A protein surface that mixes hydrophobic side chains with charged and polar ones poses a double problem: a binder has to cover the first kind while giving the second partners to replace the water they lose. The site studied here, on a DUF192 domain-containing protein from Syntrophothermus, was such a surface, with partly hydrophobic strands bordered by charged loops.

The target sequence: MLVINLTRNQVLAERAVYAGTFWSRFRGWMGKKTAEFGEALLLDPCRSVHTFWMRFPIDVVFVSADGLVVHVIEKMEPFRFSPVVRRAKLVIELPPGVVSRTGTRAGDRLMLQNSGGIFL

The starting binder, a nanobody: QVQLVESGGGLVQAGGTLKLSCAASGSDLNFIYMAWYRQAPGKQRELVASISSDDITEYADSVKGRFTISKDNAENTLYLRMNSLKPEDTAVYYCKALQVRNGQAYAYWGQGTQVTVSS

Predicted starting complex, target first:
Amino acid sequence: MLVINLTRNQVLAERAVYAGTFWSRFRGWMGKKTAEFGEALLLDPCRSVHTFWMRFPIDVVFVSADGLVVHVIEKMEPFRFSPVVRRAKLVIELPPGVVSRTGTRAGDRLMLQNSGGIFL
Amino acid sequence: QVQLVESGGGLVQAGGTLKLSCAASGSDLNFIYMAWYRQAPGKQRELVASISSDDITEYADSVKGRFTISKDNAENTLYLRMNSLKPEDTAVYYCKALQVRNGQAYAYWGQGTQVTVSS
């Protein structure tokens, strides 16, 4: 799955993994040693995340149902809770530094596309 | 409408250097993103390096410090300079480009070029 920031004309991820079940959303990237560039985890539905048992920091992007970035957290350290982001429908977890390198911020519009077409 | 053609592959000794090229042709060559992938026999295709329209580069950990991605917008050509090659780098290397048109992303792939690194 592709994650594109249309406002910035930047690719955030080429290989986003969809996590739509309770187990997959809860587990997230727990225990994973690193995240490669181009990877992402897409938690749906989701309005808050944790980094407990994470082995590296992550960038976190909170997205509304219409594809708008509503909040970002850069380099969220392991063993933390995010706030609950009321306007979020889904959350994208990224390798650290992707948000700063792409200039992604609240107000940006994302496009999510899989091989079958536009997801969001 | 877009064609990507890779070249520059071949047989090289371990520790050697190769430079791959990917020439883009067709209409509307404004890509938001270009990348090199590789696929070794019996393995899944993996992302090696990428470059954005703003020249932001990313590399797989296995190639950091050895490989350099670059592009020449005037010639519509993507490059991969590969130094300190290892037998593990043996694979078919593919060029990929992305366009966004009418709210959709379109991916284009080349046919691939073989790189073989002997010990």
């Amino acid at each position: 799955m592709l994650v594109i920031n249309l406002t910035r004309n930047q690719v955030l991820a080429e290989r986003a993994v969809y996590a739509g079940t309770f187990w997959s959303r809860f587990r997230g990237w727990m225990g994973k040693k690193t995240a490669e560039f181009g990877e992402a985890l897409l938690l749906d539905p989701c309005r808050s995340v944790h980094t407990f048992w994470m082995r590296f920091p992550i960038d976190v992007v909170f997205v509304s149902a219409d594809g708008l970035v509503v909040h970002v957290i850069e380099k969220m350290e392991p063993f933390r809770f995010s706030p609950v982001v009321r306007r979020a429908k889904l959350v994208i977890e990224l390798p650290p530094g992707v948000v700063s390198r792409t200039g992604t911020r609240a107000g940006d519009r994302l496009m999510l596309q899989n091989s079958g077409g536009i997801f969001l | 409408q877009v064609q990507l053609v890779e070249s520059g592959g071949g047989l090289v000794q371990a520790g050697g250097t190769l430079k791959l090229s990917c020439a883009a042709s067709g209409s509307d060559l404004n890509f938001i993103y270009m990348a090199w992938y590789r696929q070794a026999p019996g393995k899944q295709r993996e992302l090696v390096a990428s470059i954005s329209s703003d020249d932001i580069t990313e590399y797989a950990d296995s190639v950091k410090g050895r490989f350099t991605i670059s592009k020449d917008n005037a010639e519509n050509t993507l490059y991969l300079r590969m130094n300190s090659l290892k037998p593990e780098d043996t694979a078919v290397y593919y060029c990929k480009a992305l366009q966004v048109r009418n709210g959709q992303a379109y991916a284009y792939w080349g046919q691939g070029t073989q790189v073989t690194v002997s010990s």

All structures and outcomes described here were computed, and none was confirmed by experiment. Residues are numbered sequentially along each chain, without an antibody numbering scheme. Each mutant was built on, and compared with, the best design up to that point, called the parent.

At the start, the binder's Tyr33 and Tyr37 hydrogen-bonded to target Glu14, which also formed a salt bridge with binder Lys96. Binder Glu58 paired with target Arg101, while binder Ile32 and Leu98 lay against the target's strands.

Changing the binder's tyrosine 59 to valine, in CDR2, was predicted to help binding. Both side chains only grazed target Phe37, so the contacts did not explain the gain. Val59 was carried forward.

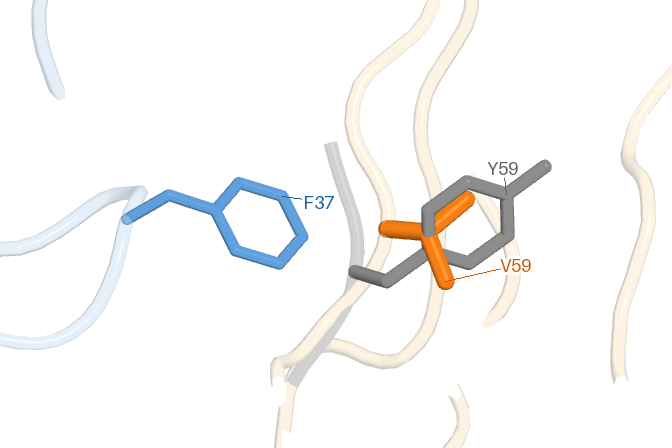
Tyrosine 59 to valine beside target Phe37, with the old side chain in gray, the new one in orange and the target in blue. Only one of the repeated predictions is pictured each time, with dashes for its possible hydrogen bonds; the text goes by what most predictions agree on, which may be fewer bonds.

Predicted affinity after changing tyrosine 33 to asparagine and serine 50 to glycine was greatly reduced. Tyr33, in CDR1, had rested against target Val11 and Glu14 and hydrogen-bonded to the latter, while Ser50, in CDR2, had brushed target Phe37. The mutant could not be placed reliably on the target. Loss of the aromatic ring was a plausible cause, but the glycine may also have contributed, and neither change was kept.

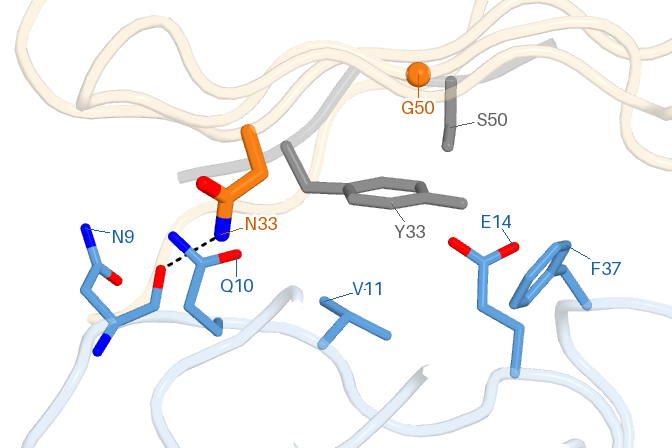
Tyrosine 33 to asparagine and serine 50 to glycine, with target Val11, Glu14 and Phe37 among the residues drawn.

With tyrosine 33 changed to histidine, modelled binding rose. Histidine preserved both the packing against target Val11 and Glu14 and the hydrogen bond to Glu14. Its smaller polar ring may have fitted more comfortably beside the carboxylate, although the contacts were the same. His33 became part of the parent.

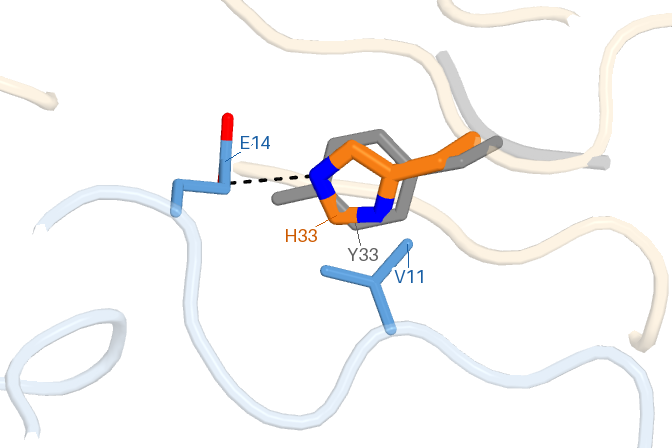
Tyrosine 33 to histidine, with target Val11 and Glu14.

In CDR3, changing valine 100 to serine was predicted to hinder binding severely. The valine had leaned on target Met111, and with serine no dependable binding arrangement emerged. A small hydroxyl group was probably a poor partner for methionine's hydrophobic side chain. Val100 stayed.

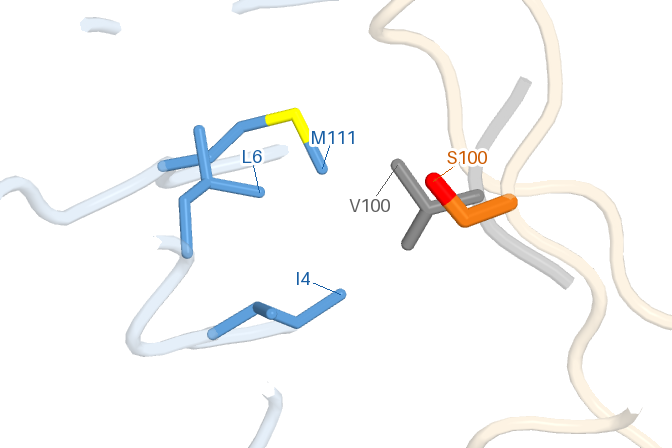
Valine 100 to serine, laid onto the parent's pose, with target Ile4, Leu6 and Met111.

Computed affinity after changing glycine 103 to leucine and alanine 107 to glutamate, both in CDR3, was improved. Leu103 added target Leu6 to the light contacts that glycine had made with Met111 and Ile118. Glu107 lay against target Leu2, presumably through its methylene groups, where alanine had made no lasting contact. Elsewhere, binder Leu47 gained packing against target Arg15, and binder Val100 against target Ile4. The credit could not be divided, and both changes were kept.

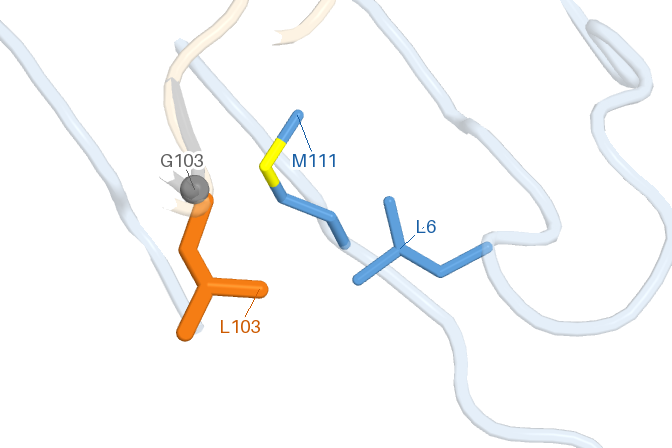
Glycine 103 to leucine, with target Leu6 and Met111.

Given isoleucine 32 to valine and valine 59 to tyrosine, predicted binding dropped sharply. Ile32, in CDR1, had spanned target Ile4, Asn9 and Val11, whereas valine, one carbon smaller, held only Asn9. Position 59 still skimmed target Phe37, and binder Leu47 lost its packing against target Arg15. Thinner hydrophobic coverage was a likely factor, but the mutant also reversed an earlier favorable change. The parent was retained.

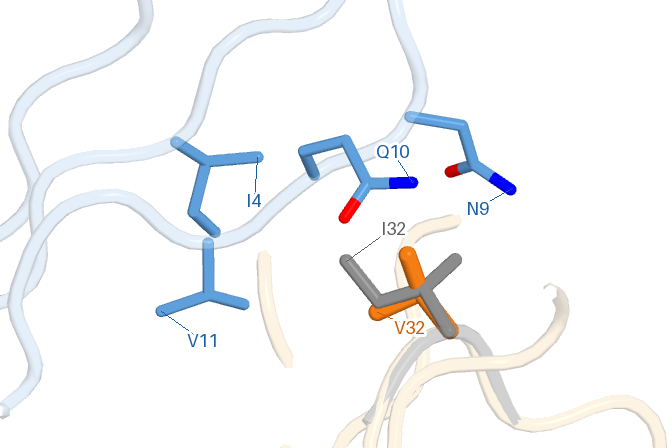
Isoleucine 32 to valine, with target Ile4, Asn9, Gln10 and Val11.

Changing aspartate 54 to histidine, in CDR2, strongly hindered modelled binding. Like aspartate, histidine hydrogen-bonded to target Gln10, but it also pressed against target Arg101, and the binder sat differently on the target. A bulky ring with no negative charge may have suited the arginine's surroundings poorly. Asp54 remained, and the mutant showed that an added contact need not mean a better design.

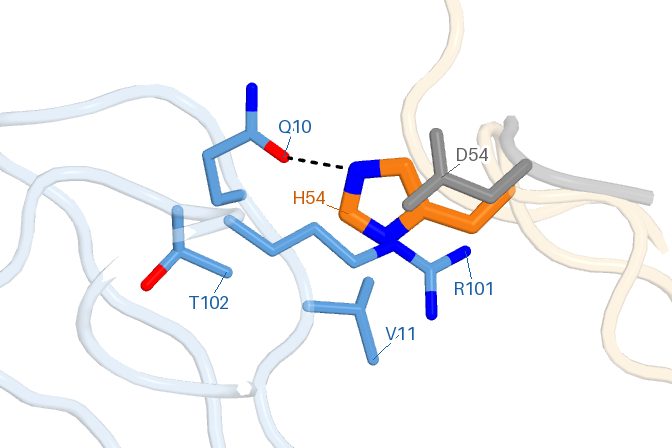
Aspartate 54 to histidine, with the parent laid onto the new pose, beside target Gln10, Val11, Arg101 and Thr102.

Expected affinity after changing leucine 98 to isoleucine and glutamine 104 to arginine, both in CDR3, was improved. Ile98 made the same glancing contacts as leucine with target Leu2, Ile4 and Val11. Arg104 traded glutamine's packing against target Ile118 for light contact with Met111 and Gln113, and binder Tyr37 now also packed against target Glu14. A subtle resettling of the interface may have been responsible, though neither change could be singled out. Both entered the parent.

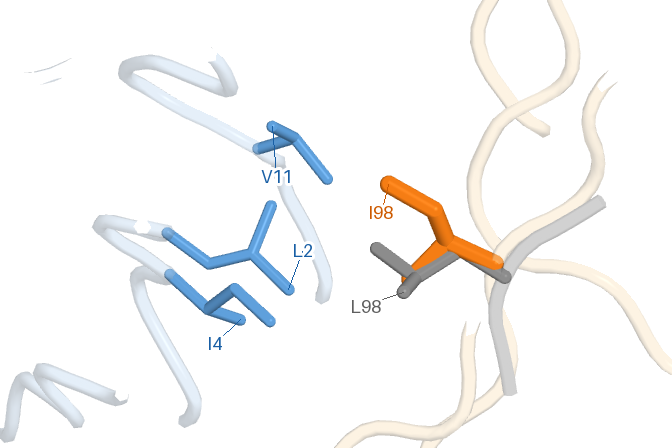
Leucine 98 to isoleucine, with target Leu2, Ile4 and Val11.

With serine 52 changed to leucine, computed binding fell steeply. This CDR2 serine had just reached target Gln10, and leucine added only faint contacts with target Phe37 and Thr102. Meanwhile, binder Leu47 lost its packing against target Glu14, and binder Asp54 its hydrogen bond to target Gln10. The larger side chain seemed to disturb the surrounding fit, and Ser52 was kept.

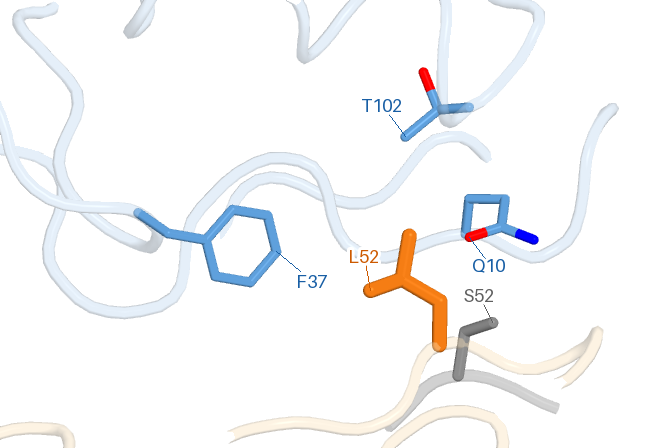
Serine 52 to leucine, with target Gln10, Phe37 and Thr102.

Changing leucine 103 to isoleucine and glutamate 107 to aspartate was predicted to hinder binding. Ile103 brushed target Leu6, Met111 and Ile118 as leucine had, but Asp107 only grazed target Leu2, against which glutamate had packed. Since aspartate has the same charge and one methylene fewer, reach may have mattered at 107, although a cost from the altered branching at 103 could not be excluded. Neither change was adopted.

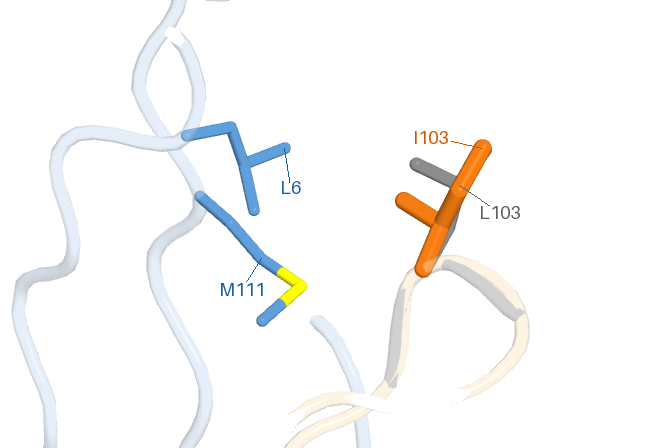
Leucine 103 to isoleucine, with target Leu6 and Met111.

Modelled affinity after changing serine 52 to leucine and isoleucine 98 to phenylalanine was much reduced. In the parent, Ser52 had lightly met target Gln10, and Ile98 target Leu2, Ile4 and Val11, but the mutant's position on the target was uncertain. Leu52 had already been very costly alone, so the result said little about phenylalanine. The parent stood.

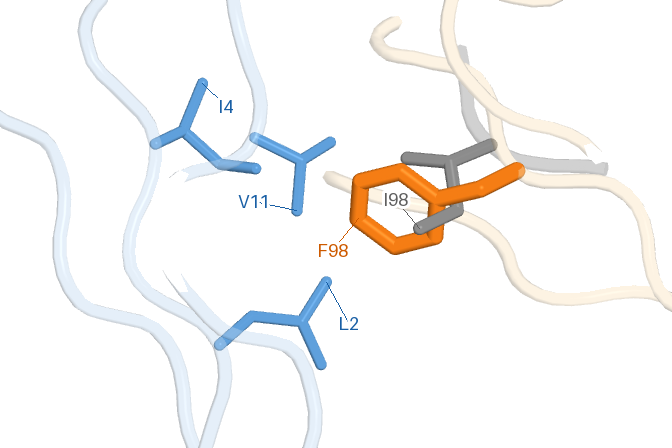
Isoleucine 98 to phenylalanine, with target Leu2, Ile4 and Val11.

Given aspartate 54 to glutamate, predicted binding stayed about level. The longer acid gave up the hydrogen bond to target Gln10 and made only marginal contact with that residue and target Arg8. Histidine had kept the bond and fared far worse, which suggested that an acidic side chain mattered more here than the bond itself. The parent kept Asp54.

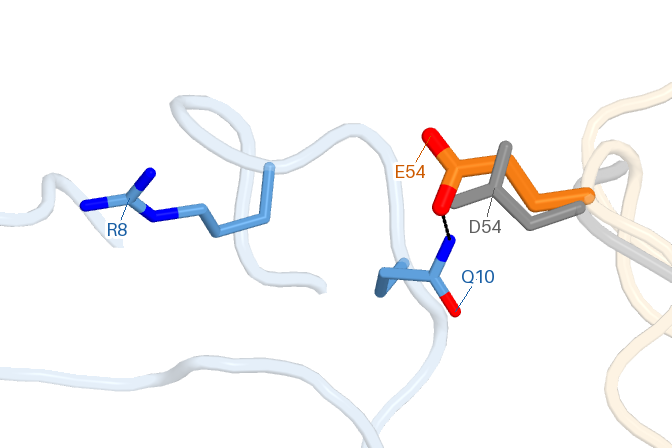
Aspartate 54 to glutamate, with target Arg8 and Gln10.

Changing alanine 105 to histidine, in CDR3, greatly hindered computed binding. Alanine had formed a backbone hydrogen bond with target Gln113. Histidine also hydrogen-bonded to Gln113 and packed against it and target Leu2, but binder Glu107 lost its packing against Leu2, as did binder Tyr37 against target Glu14. The ring apparently won its contacts at the expense of more useful ones, and Ala105 stayed.

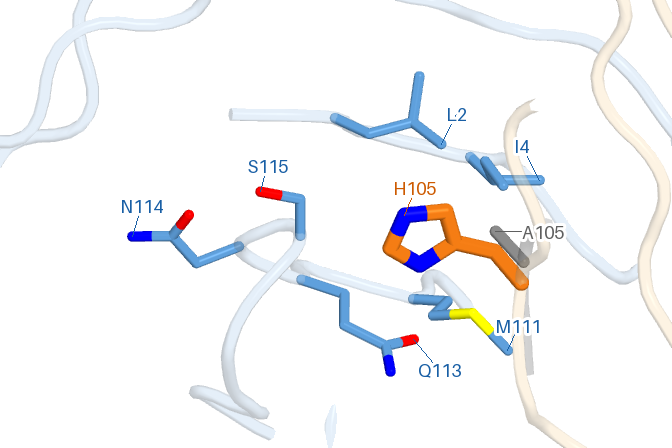
Alanine 105 to histidine, with target residues including Leu2, Met111 and Gln113.

Predicted affinity after changing arginine 104 to lysine was essentially unchanged. Both long, positively charged side chains skimmed target Met111 and Gln113, so nothing appeared to depend on arginine's guanidinium group in particular. Arg104 was retained.

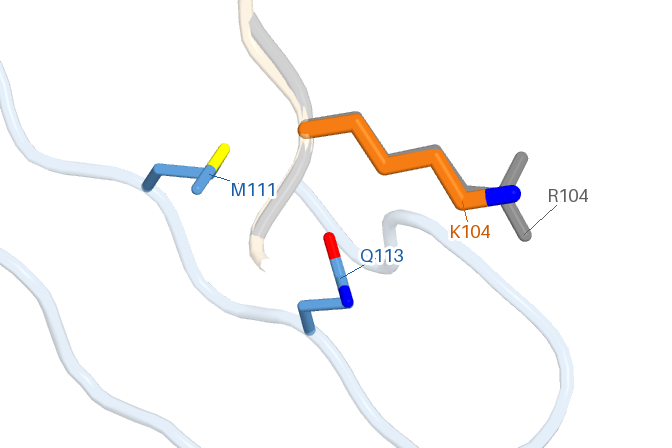
Arginine 104 to lysine, with target Met111 and Gln113.

With valine 100 changed to proline and arginine 104 to leucine, expected binding dropped a long way. Val100 had nestled against target Ile4 and Met111, and Arg104 had lightly touched target Met111 and Gln113. The mutant gave no trustworthy complex to inspect. Proline restricts the backbone and removes an amide hydrogen, so it may have distorted CDR3, but its effect was not separated from leucine's. Both changes were discarded.

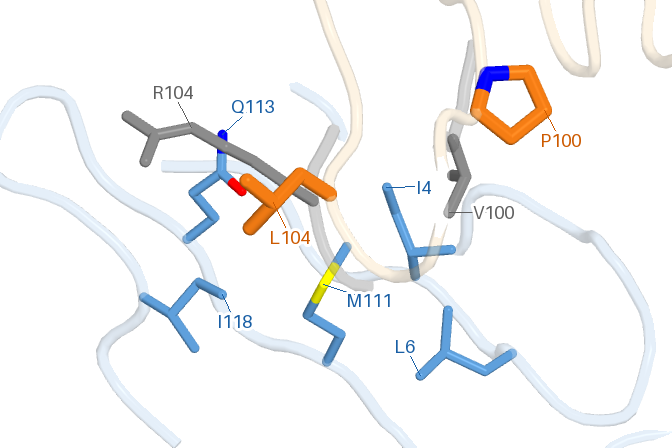
Valine 100 to proline and arginine 104 to leucine, laid onto the parent's pose, with target Ile4, Leu6, Met111, Gln113 and Ile118.

Changing isoleucine 98 to asparagine was predicted to hinder binding badly. Isoleucine had made only light contact with target Leu2, Ile4 and Val11, yet with asparagine the binder found no convincing place on the target. All three neighbors were hydrophobic, so an amide there would probably have shed water without gaining a hydrogen-bonding partner. Ile98 was kept.

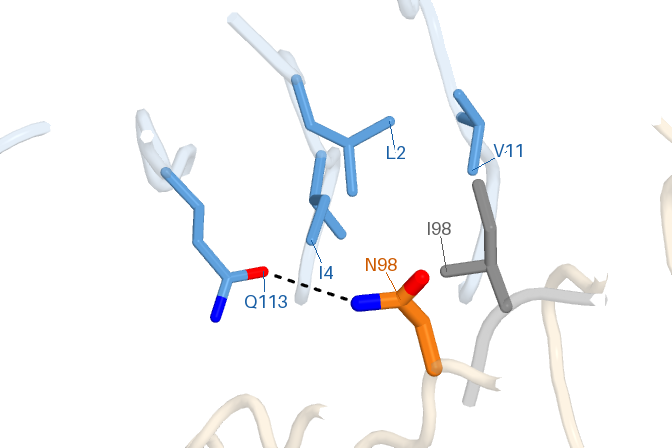
Isoleucine 98 to asparagine, with target Leu2, Ile4, Val11 and Gln113.

Modelled affinity after changing valine 100 to serine, this time in the current parent, was reduced. Serine gave up valine's packing against target Ile4 and Met111 and made only slight contact with target Leu6 and Asn9. The penalty was smaller than in the earlier parent, but both results pointed to a need for a hydrophobic side chain here. Val100 remained.

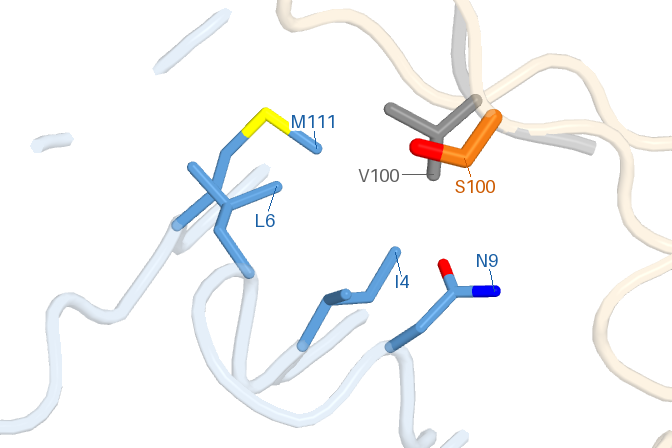
Valine 100 to serine, with target Ile4, Leu6, Asn9 and Met111.

Given arginine 104 to glutamine and glutamate 107 to alanine, both returns to the starting residues, computed binding dropped. Gln104 brushed target Met111 and Gln113 as arginine had, and also target Ile118, while Ala107 lost the packing against target Leu2 and found no steady partner. This fitted the idea that reaching Leu2 mattered, although losing the charge at 104 may also have counted. The parent was unchanged.

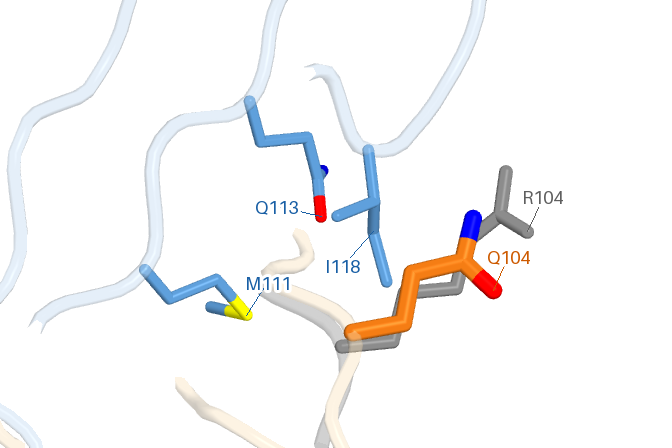
Arginine 104 to glutamine, with target Met111, Gln113 and Ile118.

The best design overall was therefore the parent that combined tyrosine 33 to histidine, tyrosine 59 to valine, leucine 98 to isoleucine, glycine 103 to leucine, glutamine 104 to arginine and alanine 107 to glutamate. It was predicted to bind far better than the starting nanobody, and its interface was modelled with confidence.

The final sequence: QVQLVESGGGLVQAGGTLKLSCAASGSDLNFIHMAWYRQAPGKQRELVASISSDDITEVADSVKGRFTISKDNAENTLYLRMNSLKPEDTAVYYCKAIQVRNLRAYEYWGQGTQVTVSS

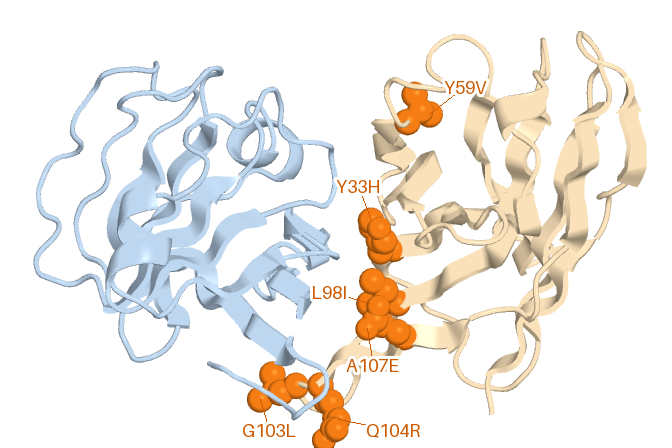
The whole final complex, with the target in pale blue, the binder in pale orange and the side chains that differ from the start as orange spheres.

Taken together, the predictions favored a binder that covered the target's strands with aliphatic side chains: Ile32 against target Ile4 and Val11, Ile98 near those two and target Leu2, and Val100 against target Ile4 and Met111. They also favored polar partners for the target's charges. Binder His33, preferred over tyrosine, joined Tyr37 and Lys96 around target Glu14, while binder Glu58 paired with target Arg101, and binder Leu47 and Ile56 added packing nearby. Of that group, only position 33 was varied.

Around this core, the favored binder had an acid at 54, valine at 59 and either arginine or lysine at 104. Leucine at 103 and a glutamate at 107 long enough to reach target Leu2 also appeared useful, though they were tested only in paired changes. The predictions argued against polar side chains at 98 and 100, bulky ones at 52 and 105, histidine at 54 and, less certainly, a shorter side chain at 32 or proline at 100. New contacts that displaced established ones tended to cost more than they gained.